Substitutions in a minibinder against a heme NO-binding domain protein

The target is a heme NO-binding domain-containing protein from Pelagibius sp.

Target sequence: MLGYPFRPLLQAIEAAGGMAAVGEVKRRAGVPAGRTYRMSEVYSDTECQRVLAAAVDVLGRSAEEICDLWAAAFLEDTQKRFPTWYAMCADARALLECHPEIHDGFAASLTDPEASRAVAQKFRIEKRERELIVHYRSPNRLCRLYRALAQRVIAHYGDAADVEETQCLHRGDPECEFRIRWIS

Starting binder sequence: GLTAEEMYARLDALYDELSARIDELDEDRRFMGIPALSYYRFVRARGLLGADAEKYEARRAHFERLAR

Structure prediction before any mutation:
Amino acid sequence: MLGYPFRPLLQAIEAAGGMAAVGEVKRRAGVPAGRTYRMSEVYSDTECQRVLAAAVDVLGRSAEEICDLWAAAFLEDTQKRFPTWYAMCADARALLECHPEIHDGFAASLTDPEASRAVAQKFRIEKRERELIVHYRSPNRLCRLYRALAQRVIAHYGDAADVEETQCLHRGDPECEFRIRWIS
Amino acid sequence: GLTAEEMYARLDALYDELSARIDELDEDRRFMGIPALSYYRFVRARGLLGADAEKYEARRAHFERLAR
């Protein structure tokens, strides 16, 4: 997993529980206290899962609630770092339709071929007239984060759209599948 | 000013230059430039670019700064 997503996760934990919560989450997850996560380095998916599980325990919130806080922080950070992503797209569909290419762009920014391959595209998009079918498959199993991000992108542009999870890795399906439907 | 096609050709050339020099770039140029330009090329190829001229100019200025 790329280091970039860890940064807004830690920011969300700090906002919810202060620096004491960040320190305790790192301790429980077995993460070095000085770990700051470099944006272009790759970290293990198990480290990410341990941090998320520790945040659930320390903050006393569900994984879904933590992923919503994480998505909010991540959307805010991407608006600051990649303002042209949001400026280029007329609506949420344009941004969501091209989500796999964002991952390909991050992979292309890495100099280590193994790190680049580890960030490789995890999404496949089927385009229909008023909907997108999003297929997600990854060892990091972050379907809850993706759902929260998609909902917040829709809200950011003011689109009238719904997100339905039709398959879930956490229920034993072979991949997560989302149907995003535009109502107008 | 440049036409949209002239600006797109410049952005494509910039992406190719940064990609060819990837080992020489610092983290900021790699992480900020390449994903932004890769995504721009894809959104454009899909015909999904917004028509707002102000958004176009902001994108151009941003990418030109990354090219330096």

All structures and binding changes here are computed predictions, and none has been confirmed by measurement.

1. How should binder variant Y39→F/F42→R rank against the incumbent, the best design so far? Prediction: below it, so the starting design stays. In the binder's second helix, Y39 lies against target W85, C89, L95, C98 and I102, and F42 against C98 and E101. The variant cannot be placed reliably on the target, so its contacts are unknown. Replacing a ring with a charged chain beside this largely nonpolar patch may be costly.

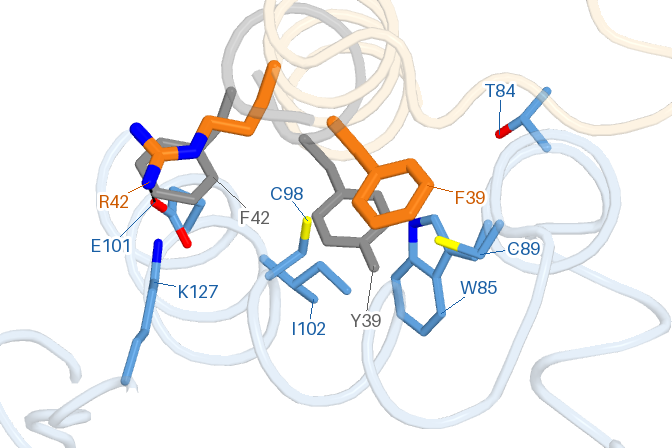
Y39→F/F42→R near target W85, C98, E101 and I102, with old side chains gray, new ones orange and target residues blue. Throughout, dashed lines are the polar contacts of just the one model drawn; some don't hold up in repeat predictions, and the text doesn't count them.

2. Would F31→L/A36→Y loosen the binder's grip? Prediction: yes. Both sites are in helix 2, where F31 nestles among target Y4, M39, S40, F82 and F106, while A36 only grazes F82, T84 and W85. The variant's pose is uncertain. Leucine may underfill the aromatic pocket, or tyrosine may crowd a spot suited to alanine.

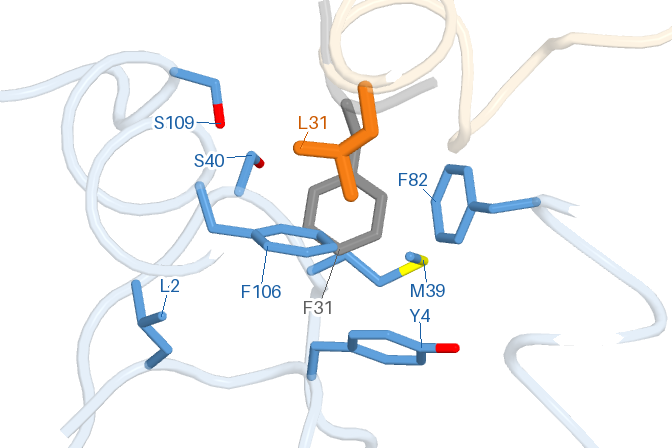
F31→L with target Y4, M39, F82 and F106.

3. Is there any binding benefit from E27→F/F42→I? Prediction: none, the pair is a liability. Binder E27, in helix 2, hydrogen-bonds to target S40, which a phenylalanine side chain cannot do. Isoleucine keeps position 42 nonpolar but lacks a flat face to lay over target C98 and E101. Without a dependable pose, either explanation is tentative.

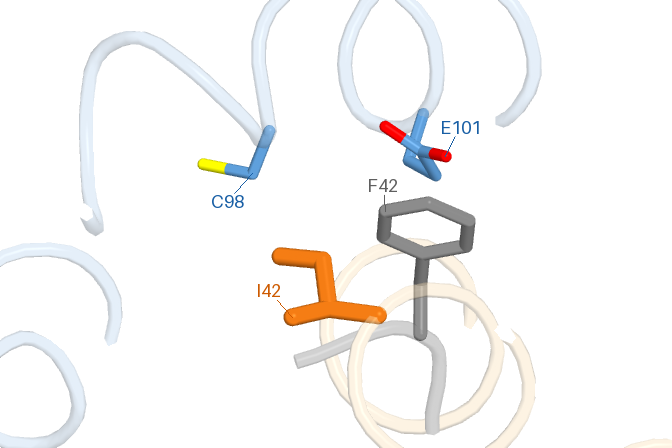
F42→I with target C98 and E101.

4. Is binding stronger or weaker with I34→V/F42→R? Prediction: weaker. Binder I34, also in helix 2, rests on target A108 and S109, and the shorter valine may reach them less well. Again the placement is unsure. Sharing F42→R with variant 1 casts suspicion on that substitution without isolating it.

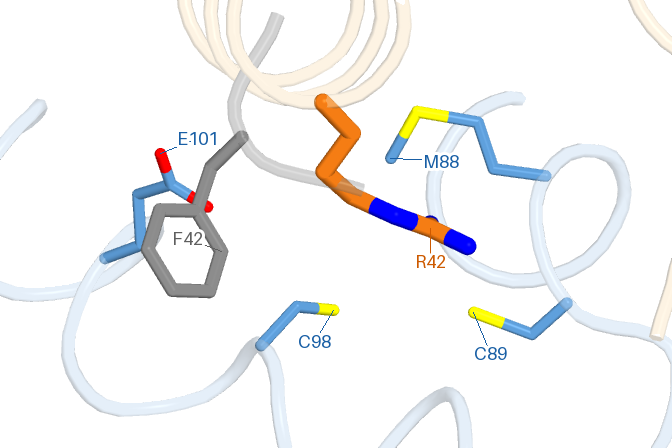
F42→R with target M88, C89, C98 and E101.

5. Where should A36→R/F42→A rank against the incumbent? Prediction: below it. Arginine brings bulk and charge to a site beside target F82 and W85, while alanine removes the ring covering target C98 and E101. No trustworthy pose emerges. Every variant lacking the F42 ring has so far fared worse, though each carries a second substitution.

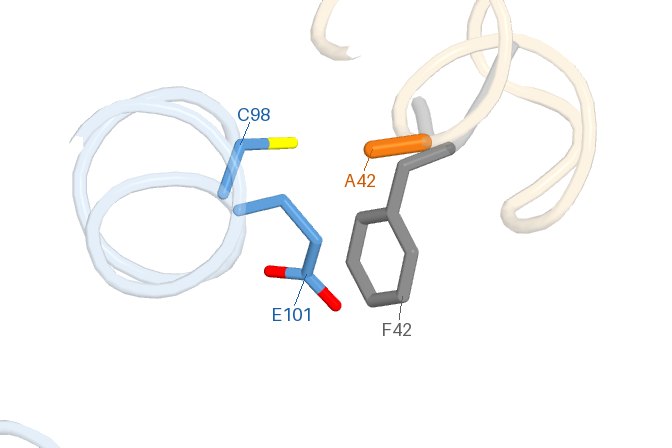
F42→A with target C98 and E101.

6. If L48→A/K55→R were made, would the binder lose grip? Prediction: yes, its hold would loosen. Binder L48, in the loop after helix 2, touches target A94, while K55 in helix 3 has no lasting partner. The new contacts cannot be determined, but trimming the leucine plausibly sacrifices nonpolar contact, whereas lysine to arginine preserves the charge.

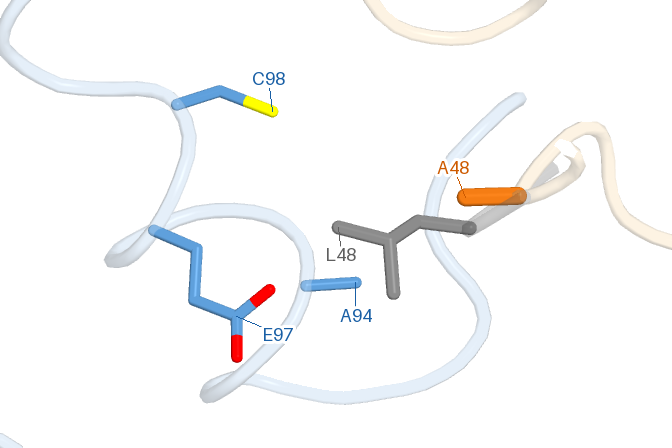
L48→A with target A94, E97 and C98.

7. Does R30→F/L48→F offer any binding benefit? Prediction: no, it does harm, and the starting design remains the incumbent. Binder R30, in helix 2, touches target T111 and hydrogen-bonds to the backbone of S109. Phenylalanine cannot supply that bond, and a ring at 48 may fit poorly against target A94. The pose is too doubtful to check either idea.

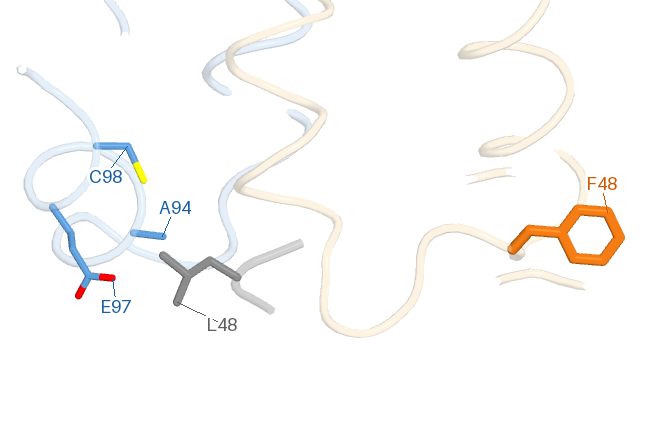
L48→F, laid onto the earlier design's pose, with target A94, E97 and C98.

8. Which word fits the binding of P35→Q/Y39→F, stronger or weaker? Prediction: stronger by a wide margin, making it the incumbent. In helix 2, binder P35 touched target G105, F106 and S109. Q35 lies against F82, W85, G105 and F106, and hydrogen-bonds to W85 and the backbone of I102. F39 meets target W85, M88 and I102. The binder shifts, bringing its E27, D28 and K55 against target R38, M39 and M88, respectively.

Glutamine offers polar groups that proline lacks, and removing a proline may also steady the helix. Since Y39→F also appeared in variant 1, P35→Q is the likelier driver, but it is never tested alone.

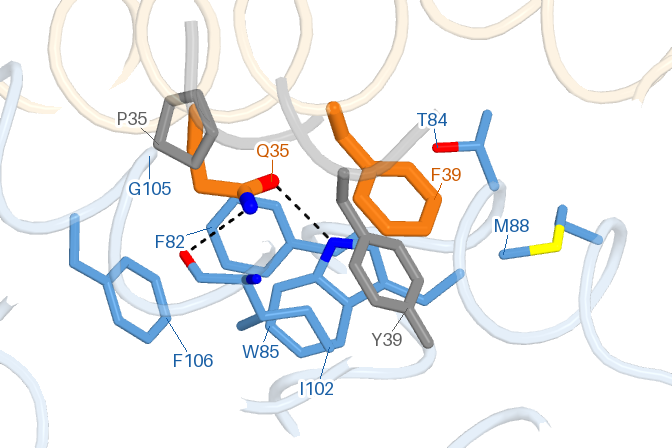
P35→Q/Y39→F with target F82, W85, M88, I102, G105 and F106.

9. How should F39→M/R65→S rank against the incumbent? Prediction: far below it. Binder M39 keeps target W85 and M88 but exchanges I102 for T84. In helix 3, R65 only brushed target K80 and P83, and serine makes no steady contact. The pose moves: binder Q35 loses W85, bonding to the backbone of F106, and binder I34 leaves A108. This rearrangement may explain the drop, though the contacts do not show which substitution causes it.

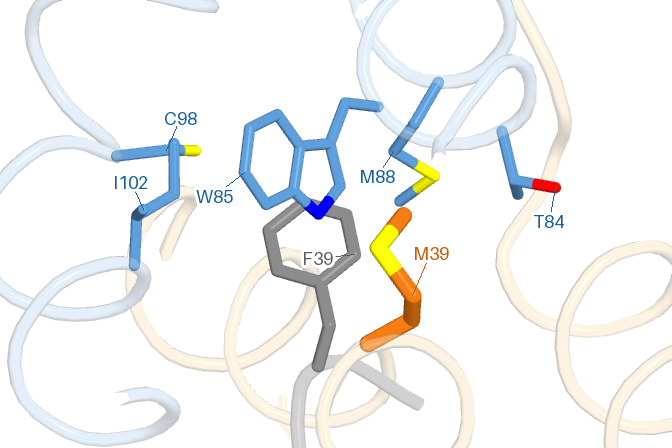
F39→M with target T84, W85, M88, C98 and I102.

10. Would F39→M/K55→R cost the binder grip? Prediction: no, its grip would tighten, and both substitutions carry forward. Binder M39 retains the ring's partners, target W85, M88 and I102, and adds E101. R55 touches target M88 as the lysine did, but also hydrogen-bonds to its backbone, probably helped by arginine's reach and multiple donors. Methionine is evidently tolerable at 39, which points to R65→S, or its combination with methionine, as the trouble in variant 9.

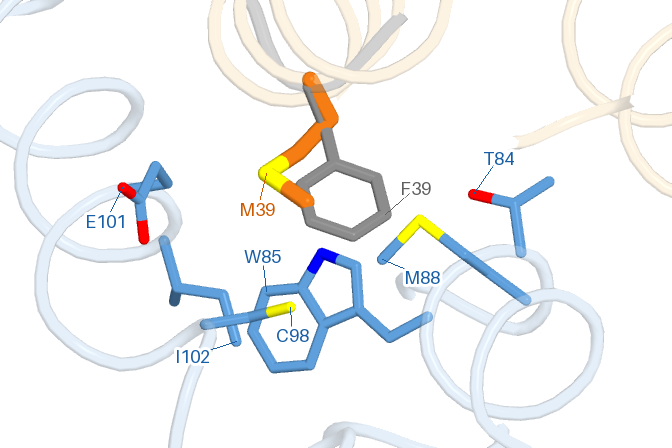
F39→M with target W85, M88, E101 and I102.

11. Any binding benefit from M32→L/R59→S? Prediction: none, it is a severe liability. In helix 2, binder L32 touches target R81 and F82 just as methionine did. In helix 3, R59 rested on target T84, whereas serine only skims T84, A87 and M88. Some contacts appear elsewhere, including a bond from binder R30 to the S109 backbone, but binder D28 loses its salt bridge to target R7 and E27 leaves R38. Serine may be too small to support helix 3, although branched leucine could also disturb the fit.

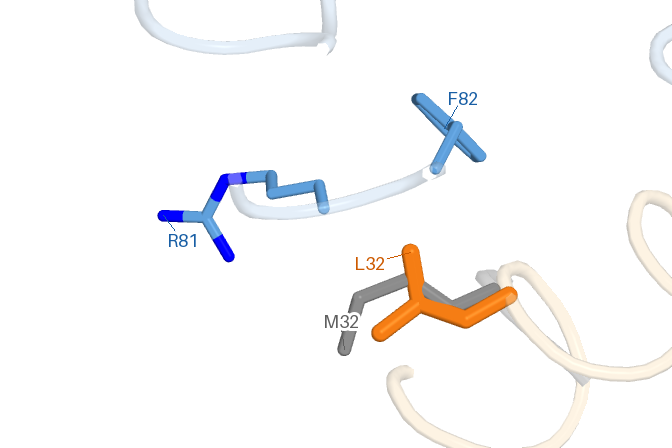
M32→L with target R81 and F82.

12. Stronger or weaker binding for M39→F/R59→F? Prediction: stronger, so this becomes the incumbent. Binder F39 contacts target T84, W85 and M88, giving up methionine's E101 and I102. F59 keeps arginine's contact with target T84 and adds M88, while binder H62 loses a hydrogen bond to the R81 backbone. The two rings probably gain by covering the same nonpolar surface, but their contributions cannot be separated.

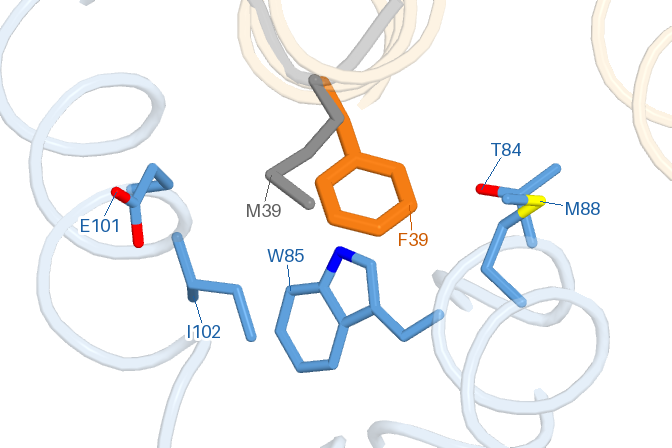
M39→F with target T84, W85, M88, E101 and I102.

13. Where does E27→A/F42→Y rank beside the incumbent? Prediction: about level, so neither substitution is kept. Alanine gives up binder E27's salt bridge with target R38, while Y42 covers target C98 and E101 as phenylalanine did. Unless the effects cancel, the salt bridge contributes little and position 42 accepts either ring.

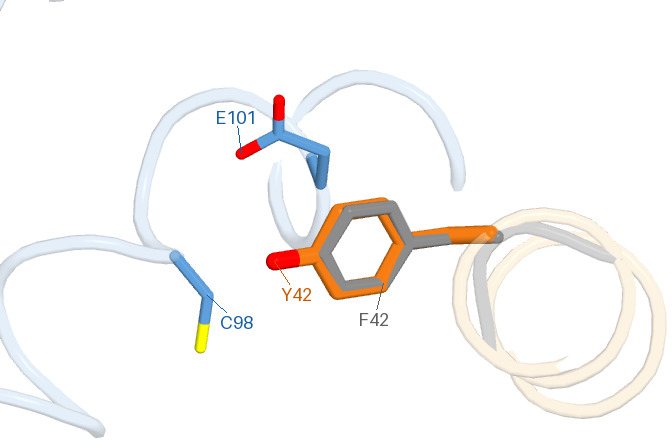
F42→Y with target C98 and E101.

14. Would the binder's hold slacken with E27→Q/Q35→L? Prediction: yes, and the incumbent stays. Binder Q27 trades the salt bridge for a hydrogen bond to target S40, touching R38 and E41. L35 still meets target F82, G105 and F106, but cannot make glutamine's bonds to W85 and the I102 backbone. New backbone bonds from binder D28, R55 and H62 apparently do not compensate. As variant 13 tolerated losing the salt bridge, Q35→L is the likelier cause.

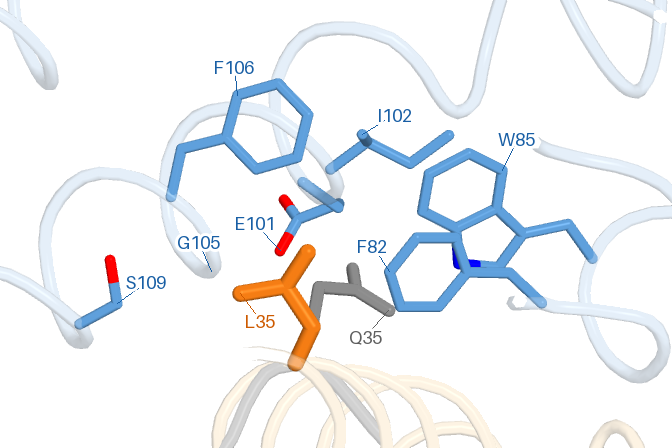
Q35→L with target F82, W85, I102, G105 and F106.

15. Does binding benefit from F31→W/I34→M? Prediction: no, it suffers. Binder W31 keeps most of the pocket and hydrogen-bonds to target S109, but loses target L2. M34 retains S109 and loses A108. Binder Q35 also gives up its bonds to W85 and I102, turning to the F106 backbone. The larger ring or longer chain may displace this neighbor.

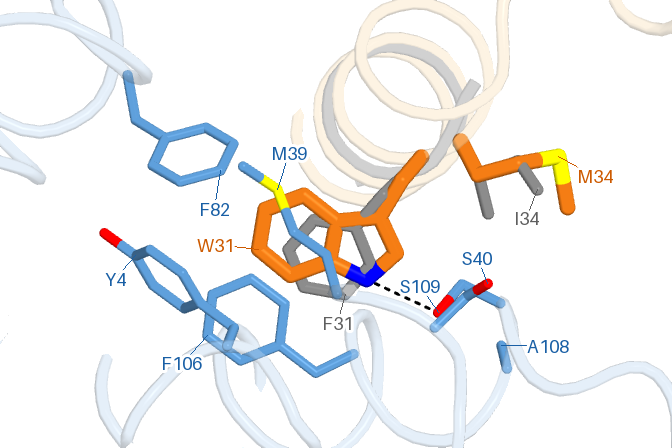
F31→W/I34→M with target Y4, F82, F106, A108 and S109.

The best design is variant 12, which carries P35→Q/Y39→F/K55→R/R59→F. It has a confidently modelled interface and is predicted to bind far better than the start.

Final binder sequence: GLTAEEMYARLDALYDELSARIDELDEDRRFMGIQALSFYRFVRARGLLGADAERYEAFRAHFERLAR

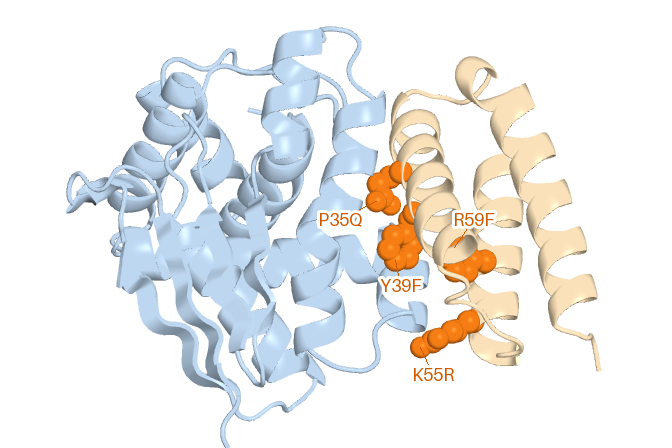
The final complex, with the target pale blue, the binder pale orange and side chains that differ from the start as orange spheres.

Against this target, the predictions favor a nonpolar helical face with a well-placed polar anchor. That anchor is glutamine at binder position 35, bonded to target W85 and the I102 backbone. Around it, they favor F31 in the pocket lined by target Y4, F82 and F106, I34 against A108 and S109, and M32 against R81 and F82. Position 39 suits phenylalanine or methionine over target W85 and M88, and position 42 suits an aromatic ring over C98 and E101.

In helix 3, the favored residues are R55, reaching the target M88 backbone, and F59, covering T84 and M88. At the edge, binder D28 pairs with target R7, while the charge at binder 27 seems dispensable.

The predictions argue against disrupting Q35's hydrogen bonds, resizing F31, removing the ring at 42, or shrinking 59 or 65 to serine. Because every variant carries two substitutions, these single-position preferences remain inferences.